# Designing a minibinder for holo-[acyl-carrier-protein] synthase

## The target and its site

The target is holo-[acyl-carrier-protein] synthase from an Acholeplasmataceae bacterium, an enzyme that attaches the phosphopantetheine arm to acyl carrier protein. The binder is a minibinder of 90 residues.

Target sequence: MKNIGIDIVENVRFDSFIDNPRKYSRILSDKEKDLFARITNKSRKREFLAGRFAAKEAVIKALAHSGYSFKYTRISVLNAPDGSPYVELEDCPAVKILLSLSHGKENTVAVAVLVDKDE

Starting binder sequence: DDRDRRRLRKLRRELRRLEFNIDGLIIRVEHVAVFPIGPGRYRIILVFLVERKGRVVGVIAVQVEVEVSNVKRVIRLVLEAIKRELRRSR

Co-folded model of the target and the binder:
Amino acid sequence: MKNIGIDIVENVRFDSFIDNPRKYSRILSDKEKDLFARITNKSRKREFLAGRFAAKEAVIKALAHSGYSFKYTRISVLNAPDGSPYVELEDCPAVKILLSLSHGKENTVAVAVLVDKDE
Amino acid sequence: DDRDRRRLRKLRRELRRLEFNIDGLIIRVEHVAVFPIGPGRYRIILVFLVERKGRVVGVIAVQVEVEVSNVKRVIRLVLEAIKRELRRSR
Repeated sequence: MKNIGIDIVENVRFDSFIDNPRKYSRILSDKEKDLFARITNKSRKREFLAGRFAAKEAVIKALAHSGYSFKYTRISVLNAPDGSPYVELEDCPAVKILLSLSHGKENTVAVAVLVDKDE
Repeated sequence: DDRDRRRLRKLRRELRRLEFNIDGLIIRVEHVAVFPIGPGRYRIILVFLVERKGRVVGVIAVQVEVEVSNVKRVIRLVLEAIKRELRRSR
């Protein structure tokens, strides 16, 4: 396994983002903005933003040697029907990323692994 | 103190070697980070690769906060977290 990215963020960093569309629009894709808009609880909004930021940092790190350049807004972290997170890359739709998030009380950890899409 | 430092070093060594076999999946540690978060308290972050038949099929991030204690107790907490993640993901 050659390409793995790990990121850790403090949850409180995103307290100022929750009610500031100019800030969170720099992180979230359009699909994620739709998901974010459905959240009403502020604690869950903070968790969502921390998770998406950490996940995207991890994805970018996992792809650092791929020759691709990524913007946060062109990466979507979505949920499958079973609730598991998955990654869509607008610029590289064929690339497969395994993703895991761990939400702690104070920190959010994300790990992304680039795997071969050879099925 | 010196006891806590020795316990932390032993804990790191044991965590770096973790491997579990659960329902035909091999779950092998890839990364260990330990951060102090207060007197005698630590945040432990672990990353596991999940393998089936020699192929990476998943990844698990685990975060636990513990007081300094024996290594076996910390390992049990980590295993419980892994099992919760595997049940959630199915």

The site on the target is built mainly from strands. Ile4, Ile6 and Ile8 lie on one stretch, Leu98 to Ser102 on another, and Asn107, Val109, Val111 and Val113 on a third. Met1, Asp82, Gly104 to Glu106 and Val115 add loop contacts. Much of this surface is nonpolar, with polar groups and the negative charge of Glu106 towards one end.

The starting binder met it with strands 2, 3 and 4. Its Ile45, Val47 and Val59 covered nonpolar target residues, its Arg43 formed a salt bridge with the target's Glu106, and its Gln63 hydrogen-bonded to the backbone of Asn107. Each mutant below was built from the best design so far and compared with it. The structures and the binding effects alike are computed estimates, and only experiments could confirm them.

## I45L/R55K/Q63A

The first mutant changed three binder residues. Ile45, on strand 3, rested against the target's Ile8 and Val109. On strand 4, Arg55 made slight contact with Asp118, while Gln63 touched Val109 and used its side chain to hydrogen-bond to the backbone of Asn107. The swaps brought in leucine, lysine and alanine.

The predicted effect was strongly negative, and the starting design remained the best design so far. The model gave no trustworthy placement for the mutant, so its new contacts cannot be read. With three swaps made together, the cause stays open.

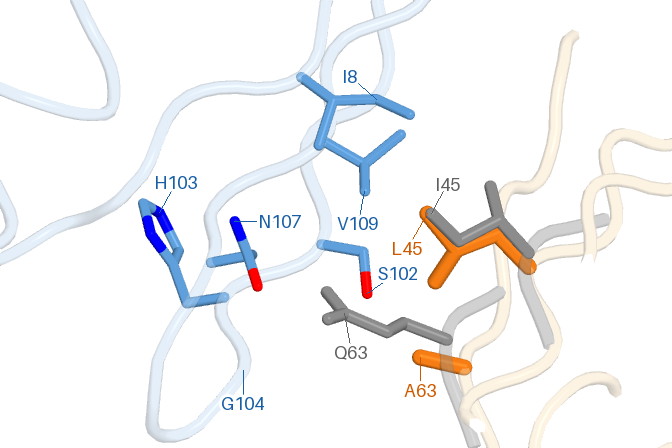
Close-up of I45L and Q63A, with the variant laid onto the earlier design's pose: old side chains gray, new ones orange, and target residues including Ile8, Asn107 and Val109 blue. Only one of the repeated predictions is pictured each time, with dashes for its possible hydrogen bonds; the description keeps to bonds found in a majority of the models.

## R43Q/V47L/V57M

This mutant exchanged Arg43, the strand 3 partner of the target's Glu106, for glutamine. Val47, on the same strand and set against Ile6 and Val111, became leucine. Val57, on strand 4 with only a light touch on Leu98, became methionine.

Predicted affinity was much lower, so the best design so far did not change. Gln43 hydrogen-bonded to Asn107 in place of the salt bridge, while Leu47 and Met57 kept the old contacts. The lost charge pairing is the clearest difference, but the contacts do not show whether it drove the result.

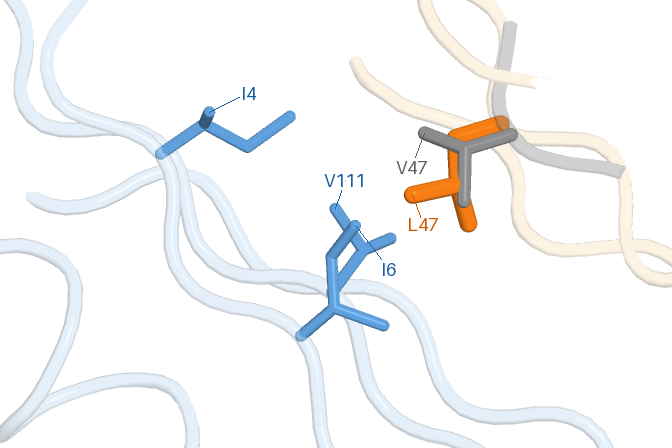
Close-up of V47L beside the target's Ile4, Ile6 and Val111.

## L49V/I60L/S89A

Here the swaps were mostly modest in size. Leu49, on strand 3, brushed the target's Val113; Ile60, on strand 4, brushed Ser100; and Ser89, in a loop, brushed Asp82. They became valine, leucine and alanine.

The mutant was less likely to bind, by the model, and was set aside. Val49 now rested on Met1 instead of Val113, Leu60 reached lightly to Val111 as well as Ser100, and Ala89 stayed near Asp82. None of these contacts explains the drop.

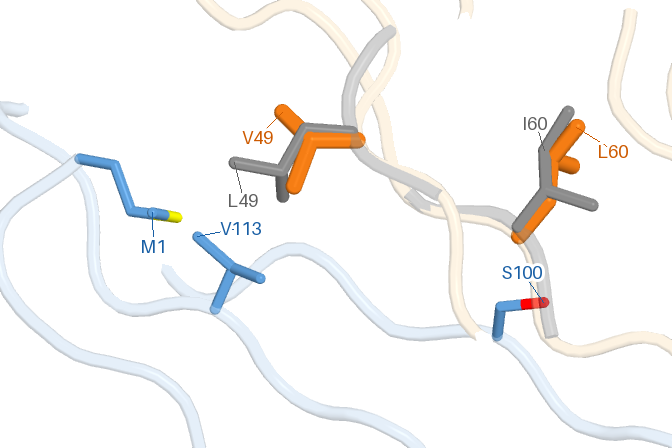
Close-up of L49V and I60L near the target's Met1, Ser100 and Val113.

## F35I/G58D/A61V

Phe35, on strand 2, lay against the target's Ile8 and was swapped for isoleucine. On strand 4, Gly58, which just reached Leu98, became aspartate. Ala61, also on strand 4, became valine; its backbone hydrogen-bonded to Ser100, and its small side chain touched the same residue.

The predicted effect was positive, and all three swaps were carried forward. Val61 kept the backbone hydrogen bond and spread over Ser100, Leu101, Ser102, Val109 and Val111. Ile35 lost steady contact with the target, Ile45 moved off Ile8, and Arg43 gained contact with Asn107. The larger nonpolar side chain at 61 probably helped, though the trial does not separate it from its two companions.

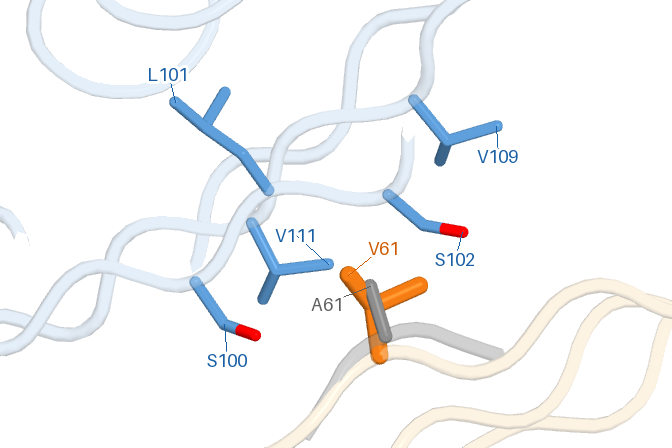
Close-up of A61V against the target's Ser100, Leu101, Ser102, Val109 and Val111.

## R43K/I60L/Q63N

Arg43 now paired with the target's Glu106 and touched Asn107; lysine would keep its positive charge. Ile60, lightly placed by Ser100, became leucine. Gln63, whose side chain hydrogen-bonded to the backbone of Ser102 and Asn107, became the shorter asparagine.

By the model, this mutant was far less likely to bind, and the best design so far stood. Lys43 touched Asn107 but lost the salt bridge. Asn63 kept only light contacts, without the hydrogen bonds, while Val56 gained contact with Val115. A polar amide left without its hydrogen bonds may have been costly, though the other swaps could also have contributed.

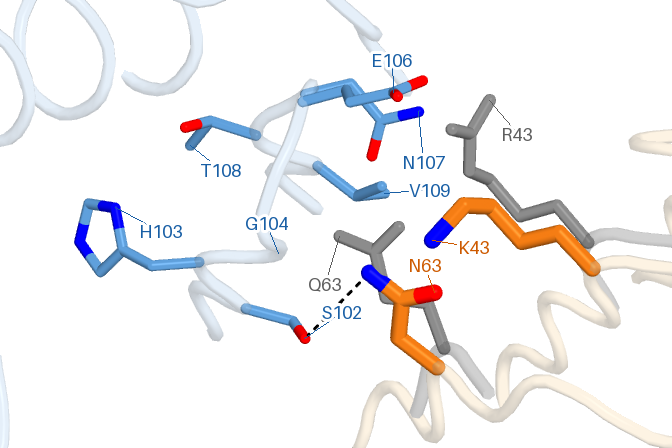
Close-up of R43K and Q63N near the target's Ser102, Glu106 and Asn107.

## R55K/V59Y/S89K

Val59 sat on strand 4 among the target's Leu98, Leu99, Val111 and Val113, and it was swapped for tyrosine. Arg55, on the same strand, skimmed Asp118 and Glu119, and Ser89 skimmed Asp82 from its loop. Both became lysine.

The predicted effect was negative, and large. The mutant was not kept, and the model could not place it reliably. Tyrosine is much bigger than valine and carries a polar hydroxyl, so it may not have suited this nonpolar pocket, but the trial does not isolate it.

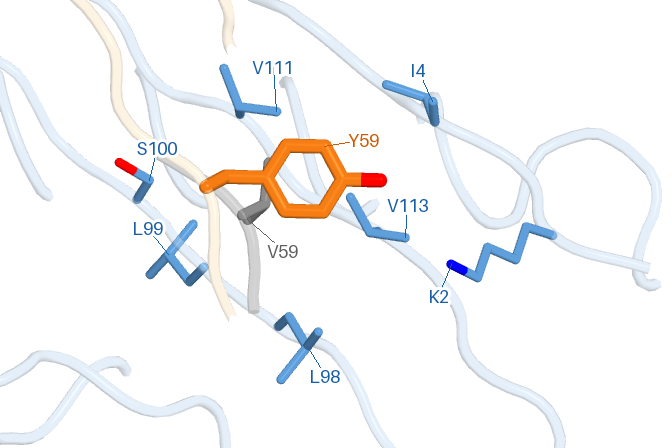
Close-up of V59Y among the target's Leu98, Leu99, Val111 and Val113.

## H31V/V47F/Q63N

His31, on strand 2, rested on the target's Ile6 and became valine. Val47, on strand 3 against Ile6 and Val111, became phenylalanine. Gln63, with its side-chain hydrogen bonds to the backbone of Ser102 and Asn107, again became asparagine.

Predicted affinity fell a long way, leaving the best design so far in place. Phe47 added contact with Ile4, and the neighboring Val32 took over contact with Ile6 as Val31 lost it. Asn63 again lacked the hydrogen bonds. That loss may have outweighed the extra nonpolar contact, although the swaps were not tested apart.

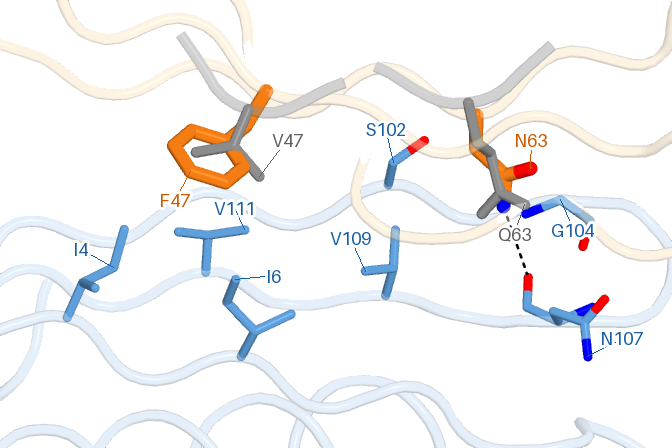
Close-up of V47F and Q63N near the target's Ile4, Ile6, Ser102 and Asn107.

## H31E/V56I/V62I

His31 was changed again, this time to glutamate. On strand 4, Val56, lightly touching the target's Lys2 and Leu98, and Val62, lightly touching Ser102, both became isoleucine.

The model saw almost no difference in binding, and the mutant was not adopted. Glu31 stayed against Ile6, Ile56 settled on Val115, and Ile62 lost its faint contact. The small gain and the small loss may simply have balanced.

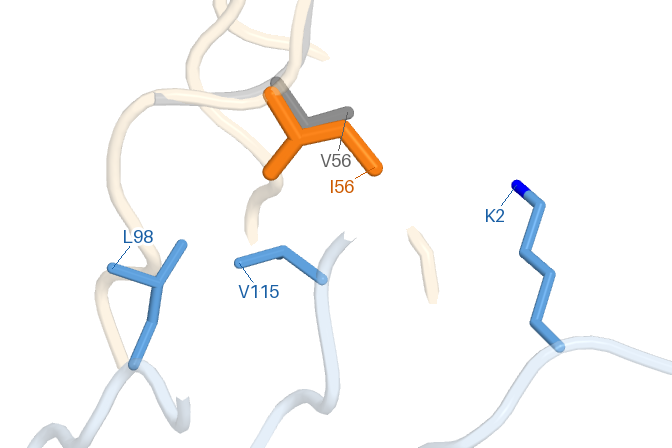
Close-up of V56I near the target's Lys2, Leu98 and Val115.

## E30D/I45E/V59I

Glu30, on strand 2, had light contact with the target's Met1 and Ile4 and became aspartate. Ile45, on strand 3 against Val109, became glutamate. Val59, in its pocket of leucines and valines, became isoleucine, only slightly larger.

This mutant was much less likely to bind, by the model, and the best design so far was retained. No dependable pose came out. A negative charge at 45, facing nonpolar Val109, is a likely problem, but V59I cannot be cleared of blame.

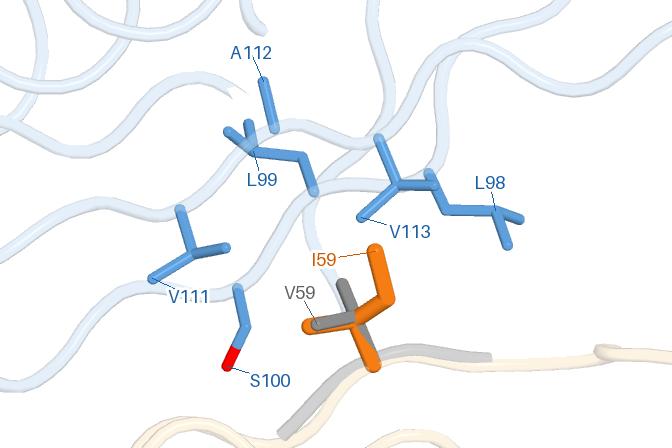
Close-up of V59I, with the variant laid onto the earlier design's pose, near the target's Leu98, Leu99, Val111 and Val113.

## E14L/I35F/R43N

Glu14, on helix 1, and Ile35, on strand 2, had no steady contact with the target. They became leucine and phenylalanine, the latter restoring the starting residue. Arg43, paired with Glu106 and touching Asn107, became asparagine.

Predicted affinity was about the same, so nothing was carried forward. Phe35 regained Ile8 and Gln63 gained Val109, while Asn43 lost the salt bridge and only skimmed Asn107. The new nonpolar contacts may have offset the lost charge pairing.

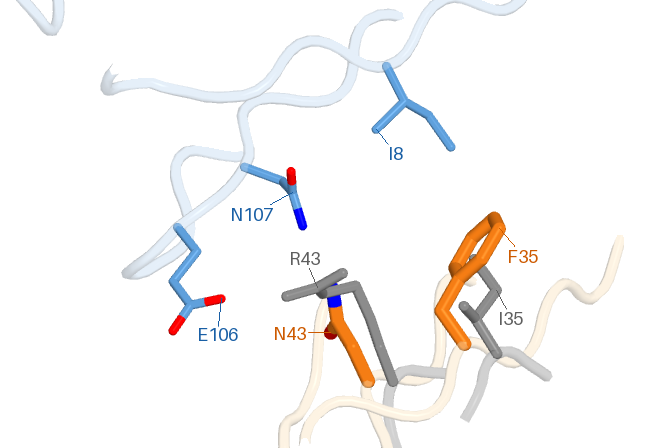
Close-up of I35F and R43N near the target's Ile8, Glu106 and Asn107.

## E30K/V56F/V61A

Glu30, near the target's Met1 and Ile4, was swapped for lysine, reversing its charge. Val56, near Lys2 and Leu98, became phenylalanine. Val61, spread across Ser100 to Ser102, Val109 and Val111, went back to alanine.

The predicted effect was negative, and the best design so far kept its valine. Phe56 gained Leu98, Val113 and Val115, and Lys30 held its light contacts. Ala61 kept the backbone hydrogen bond to Ser100, but its side chain was left with Val111 alone. That lost nonpolar contact is a plausible reason, in keeping with the earlier A61V result.

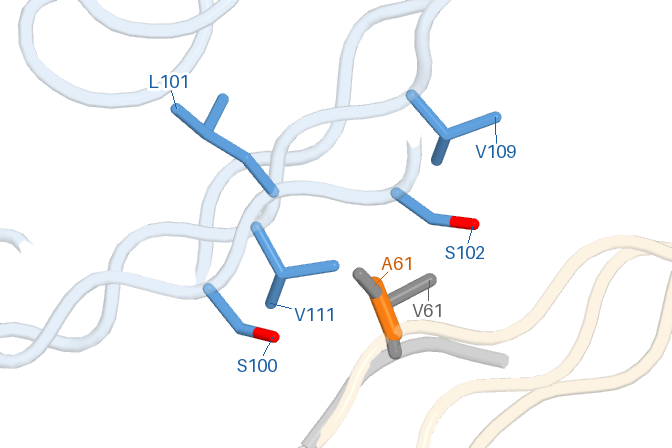
Close-up of V61A near the target's Ser100, Leu101, Ser102, Val109 and Val111.

## V47E/R55E/V57A

Val47, on strand 3 against the target's Ile6 and Val111, became glutamate. Arg55, near Asp118 and Glu119, also became glutamate, and Val57, near Leu98, became alanine.

Predicted affinity was far lower, the mutant was dropped, and its pose was too uncertain to interpret. Glutamate at 47 would set a charge against nonpolar residues, a probable cost, while R55E would place like charges near each other. The trial cannot rank these effects.

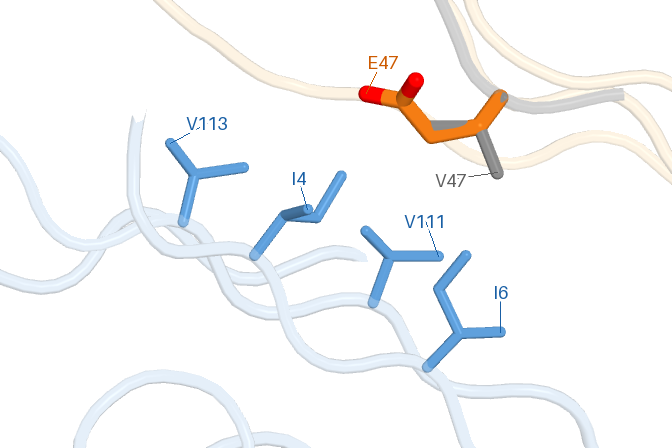
Close-up of V47E, with the variant laid onto the earlier design's pose, near the target's Ile4, Ile6, Val111 and Val113.

## V57I/Q63A/R88A

Val57, beside the target's Leu98, became isoleucine. Gln63, with its side-chain hydrogen bonds to the backbone of Ser102 and Asn107, became alanine, as did Arg88, a loop residue grazing Asp82 and Gly83.

The mutant was less likely to bind, by the model, and the best design so far held. Ala63 only skimmed Ser102 and Val109, Ala88 lost its contacts, and the salt bridge from Arg43 to Glu106 disappeared. Several polar contacts went at once, so no single swap can be blamed.

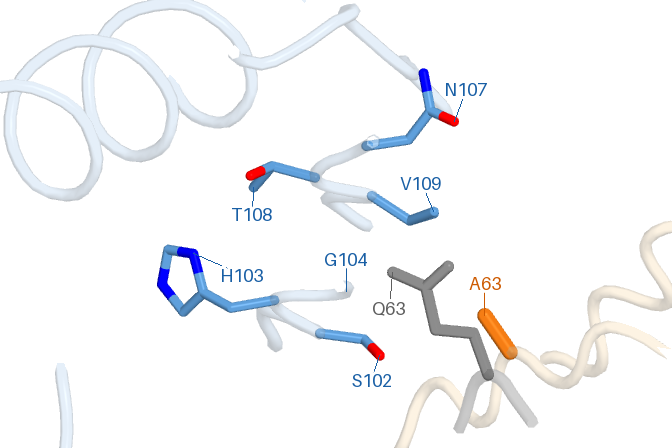
Close-up of Q63A near the target's Ser102, Asn107 and Val109.

## R43L

This mutant carried a single swap. Arg43, on strand 3, formed its salt bridge with the target's Glu106 and touched Asn107. Leucine would give up the charge altogether.

The predicted effect was positive, and R43L joined the best design so far. Leu43 still rested on Asn107, without the salt bridge. Because nothing else changed, the gain belongs to this swap. A likely reason is that leucine, unlike arginine, has no charge to strip of water when it is buried.

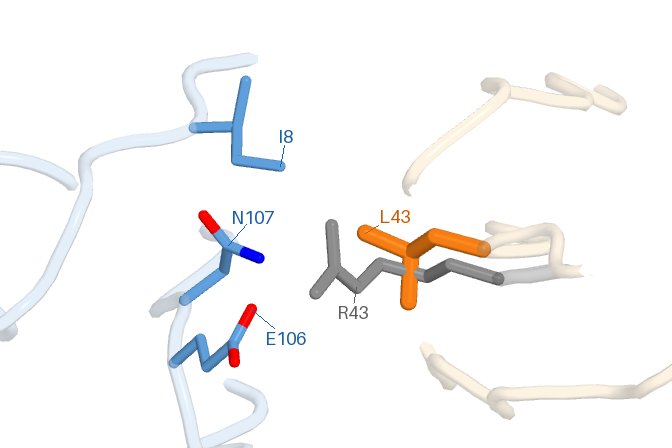
Close-up of R43L near the target's Ile8, Glu106 and Asn107.

## I26G/Q63A/E85K

Ile26, on strand 2, and Glu85, on helix 2, had no steady target contact; they became glycine and lysine. Gln63 became alanine once more. Its side chain now hydrogen-bonded to Ser102 and to the backbone of Ser102 and Asn107, and it lay against Gly104 and Val109.

Predicted affinity was higher, and all three swaps were carried forward. Ala63 kept Val109 and hydrogen-bonded to Ser102 through its own backbone, while the side chain of Lys85 hydrogen-bonded to the backbone of Leu101. Elsewhere, Arg41 formed a salt bridge with Glu106, Ile45 regained Ile8, and Glu65 shifted onto Gly104, away from the like charge of Glu106; Val61 lost Val109. The new polar links may have made up for those of Gln63, but the swaps were not separated.

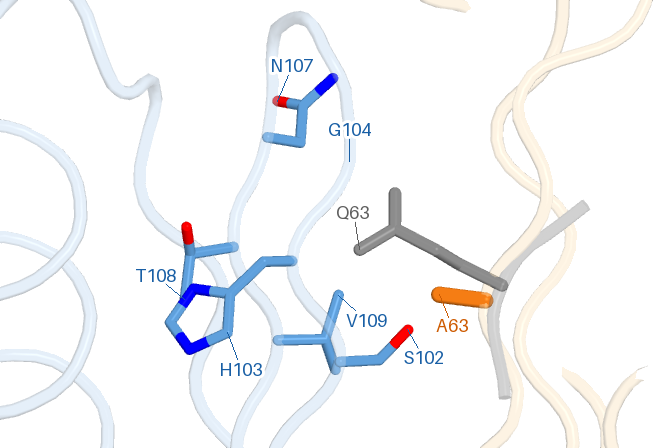
Close-up of Q63A near the target's Ser102, Gly104, Asn107 and Val109.

## L49D/V61A/E65R

Leu49, on strand 3 against the target's Met1, became aspartate. Val61, spread over Ser100 to Ser102 and Val111, became alanine. Glu65, on strand 4, became arginine; its side chain hydrogen-bonded to Asn107 and to the backbone of Lys105, Glu106 and Asn107.

The predicted effect was strongly negative, the best design so far was unchanged, and the model offered no pose worth reading. Reversing the charge at 65 probably disrupted that hydrogen-bond network, but the other two swaps may have done harm as well.

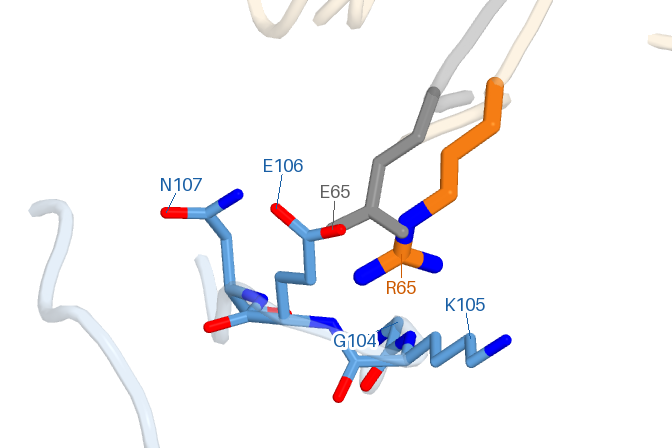
Close-up of E65R, with the variant laid onto the earlier design's pose, near the target's Gly104, Lys105, Glu106 and Asn107.

## F20E

Phe20, on strand 1, had no steady contact with the target. This single swap made it glutamate.

The mutant was less likely to bind, by the model, and phenylalanine stayed. Glu20 made no target contact either, and the one recorded loss was Val61's contact with Ser102. That explains little; the charge may instead have disturbed the binder's own packing.

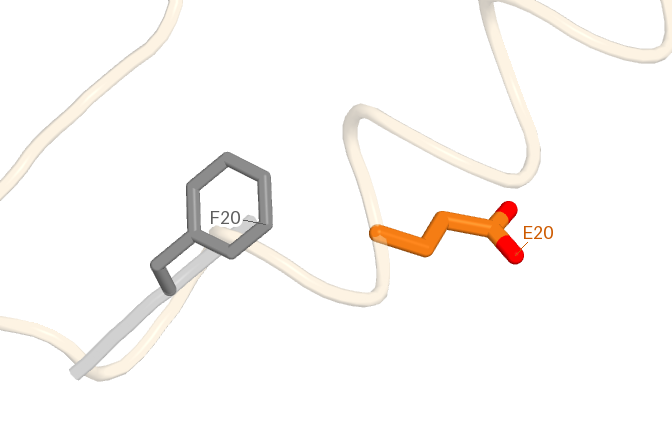
Close-up of F20E, with the old binder laid onto the new pose and no target residue close enough to be drawn.

## K53R

Lys53 sat in a loop away from the target and was swapped for arginine, another positively charged residue.

Predicted affinity was essentially unchanged, and the swap was not adopted. Arg53 did not reach the target either, which fits the flat result.

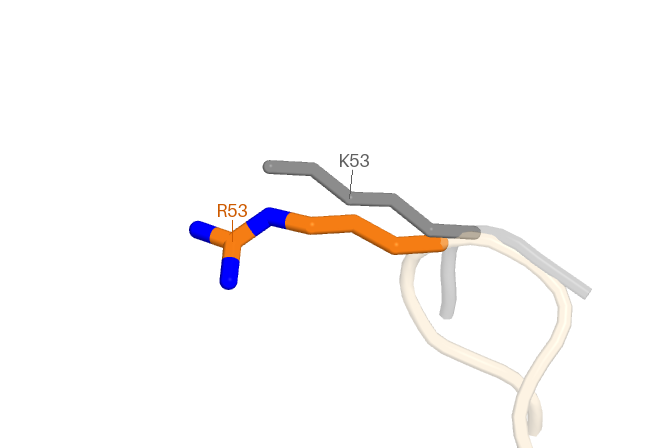
Close-up of K53R, with no target residue close enough to be drawn.

## The best design overall

The best design overall was the I26G/Q63A/E85K mutant, which also carried F35I, G58D, A61V and R43L. Its predicted affinity was far higher than that of the starting design.

Final binder sequence: DDRDRRRLRKLRRELRRLEFNIDGLGIRVEHVAVIPIGPGRYLIILVFLVERKGRVVDVIVVAVEVEVSNVKRVIRLVLEAIKRKLRRSR

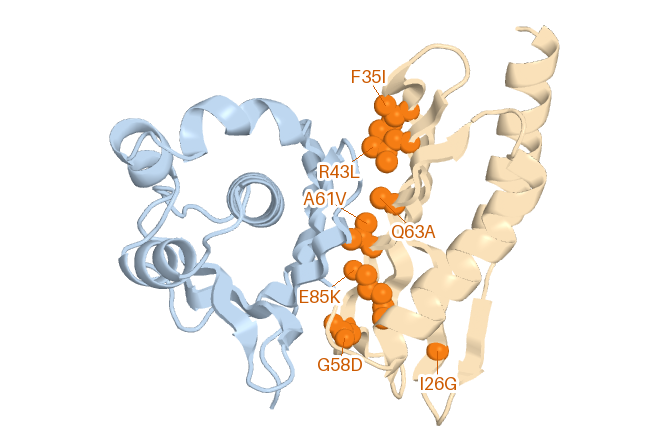
The whole final complex, target pale blue and binder pale orange, with the side chains that differ from the start shown as orange spheres.

## What this target wants from a binder

The predictions favor a nonpolar center on strands 3 and 4 of the binder. Val59 fills the pocket of Leu98, Leu99, Val111 and Val113, and mutants with tyrosine or isoleucine there did much worse. Val47 and Ile45 serve Val111, Val109 and Ile8; every mutant that changed either one fell far behind, though always alongside other swaps. Valine at 61 looks better than alanine, again from combined swaps. Leucine at 43 has the firmest support, since it was tested alone: a salt bridge to Glu106 was not essential there.

Polar groups suit the edge near Gly104 to Asn107, where Glu65 hydrogen-bonds and Arg41 pairs with Glu106, and Lys85 adds a link to Leu101. Position 63 depends on its surroundings. Asparagine appeared only in much weaker mutants, while alanine appeared in both weaker and stronger ones. The things to avoid are charges facing the nonpolar center, oversized side chains at 59 and, as F20E suggests, a charge in place of Phe20, even though it lies away from the target.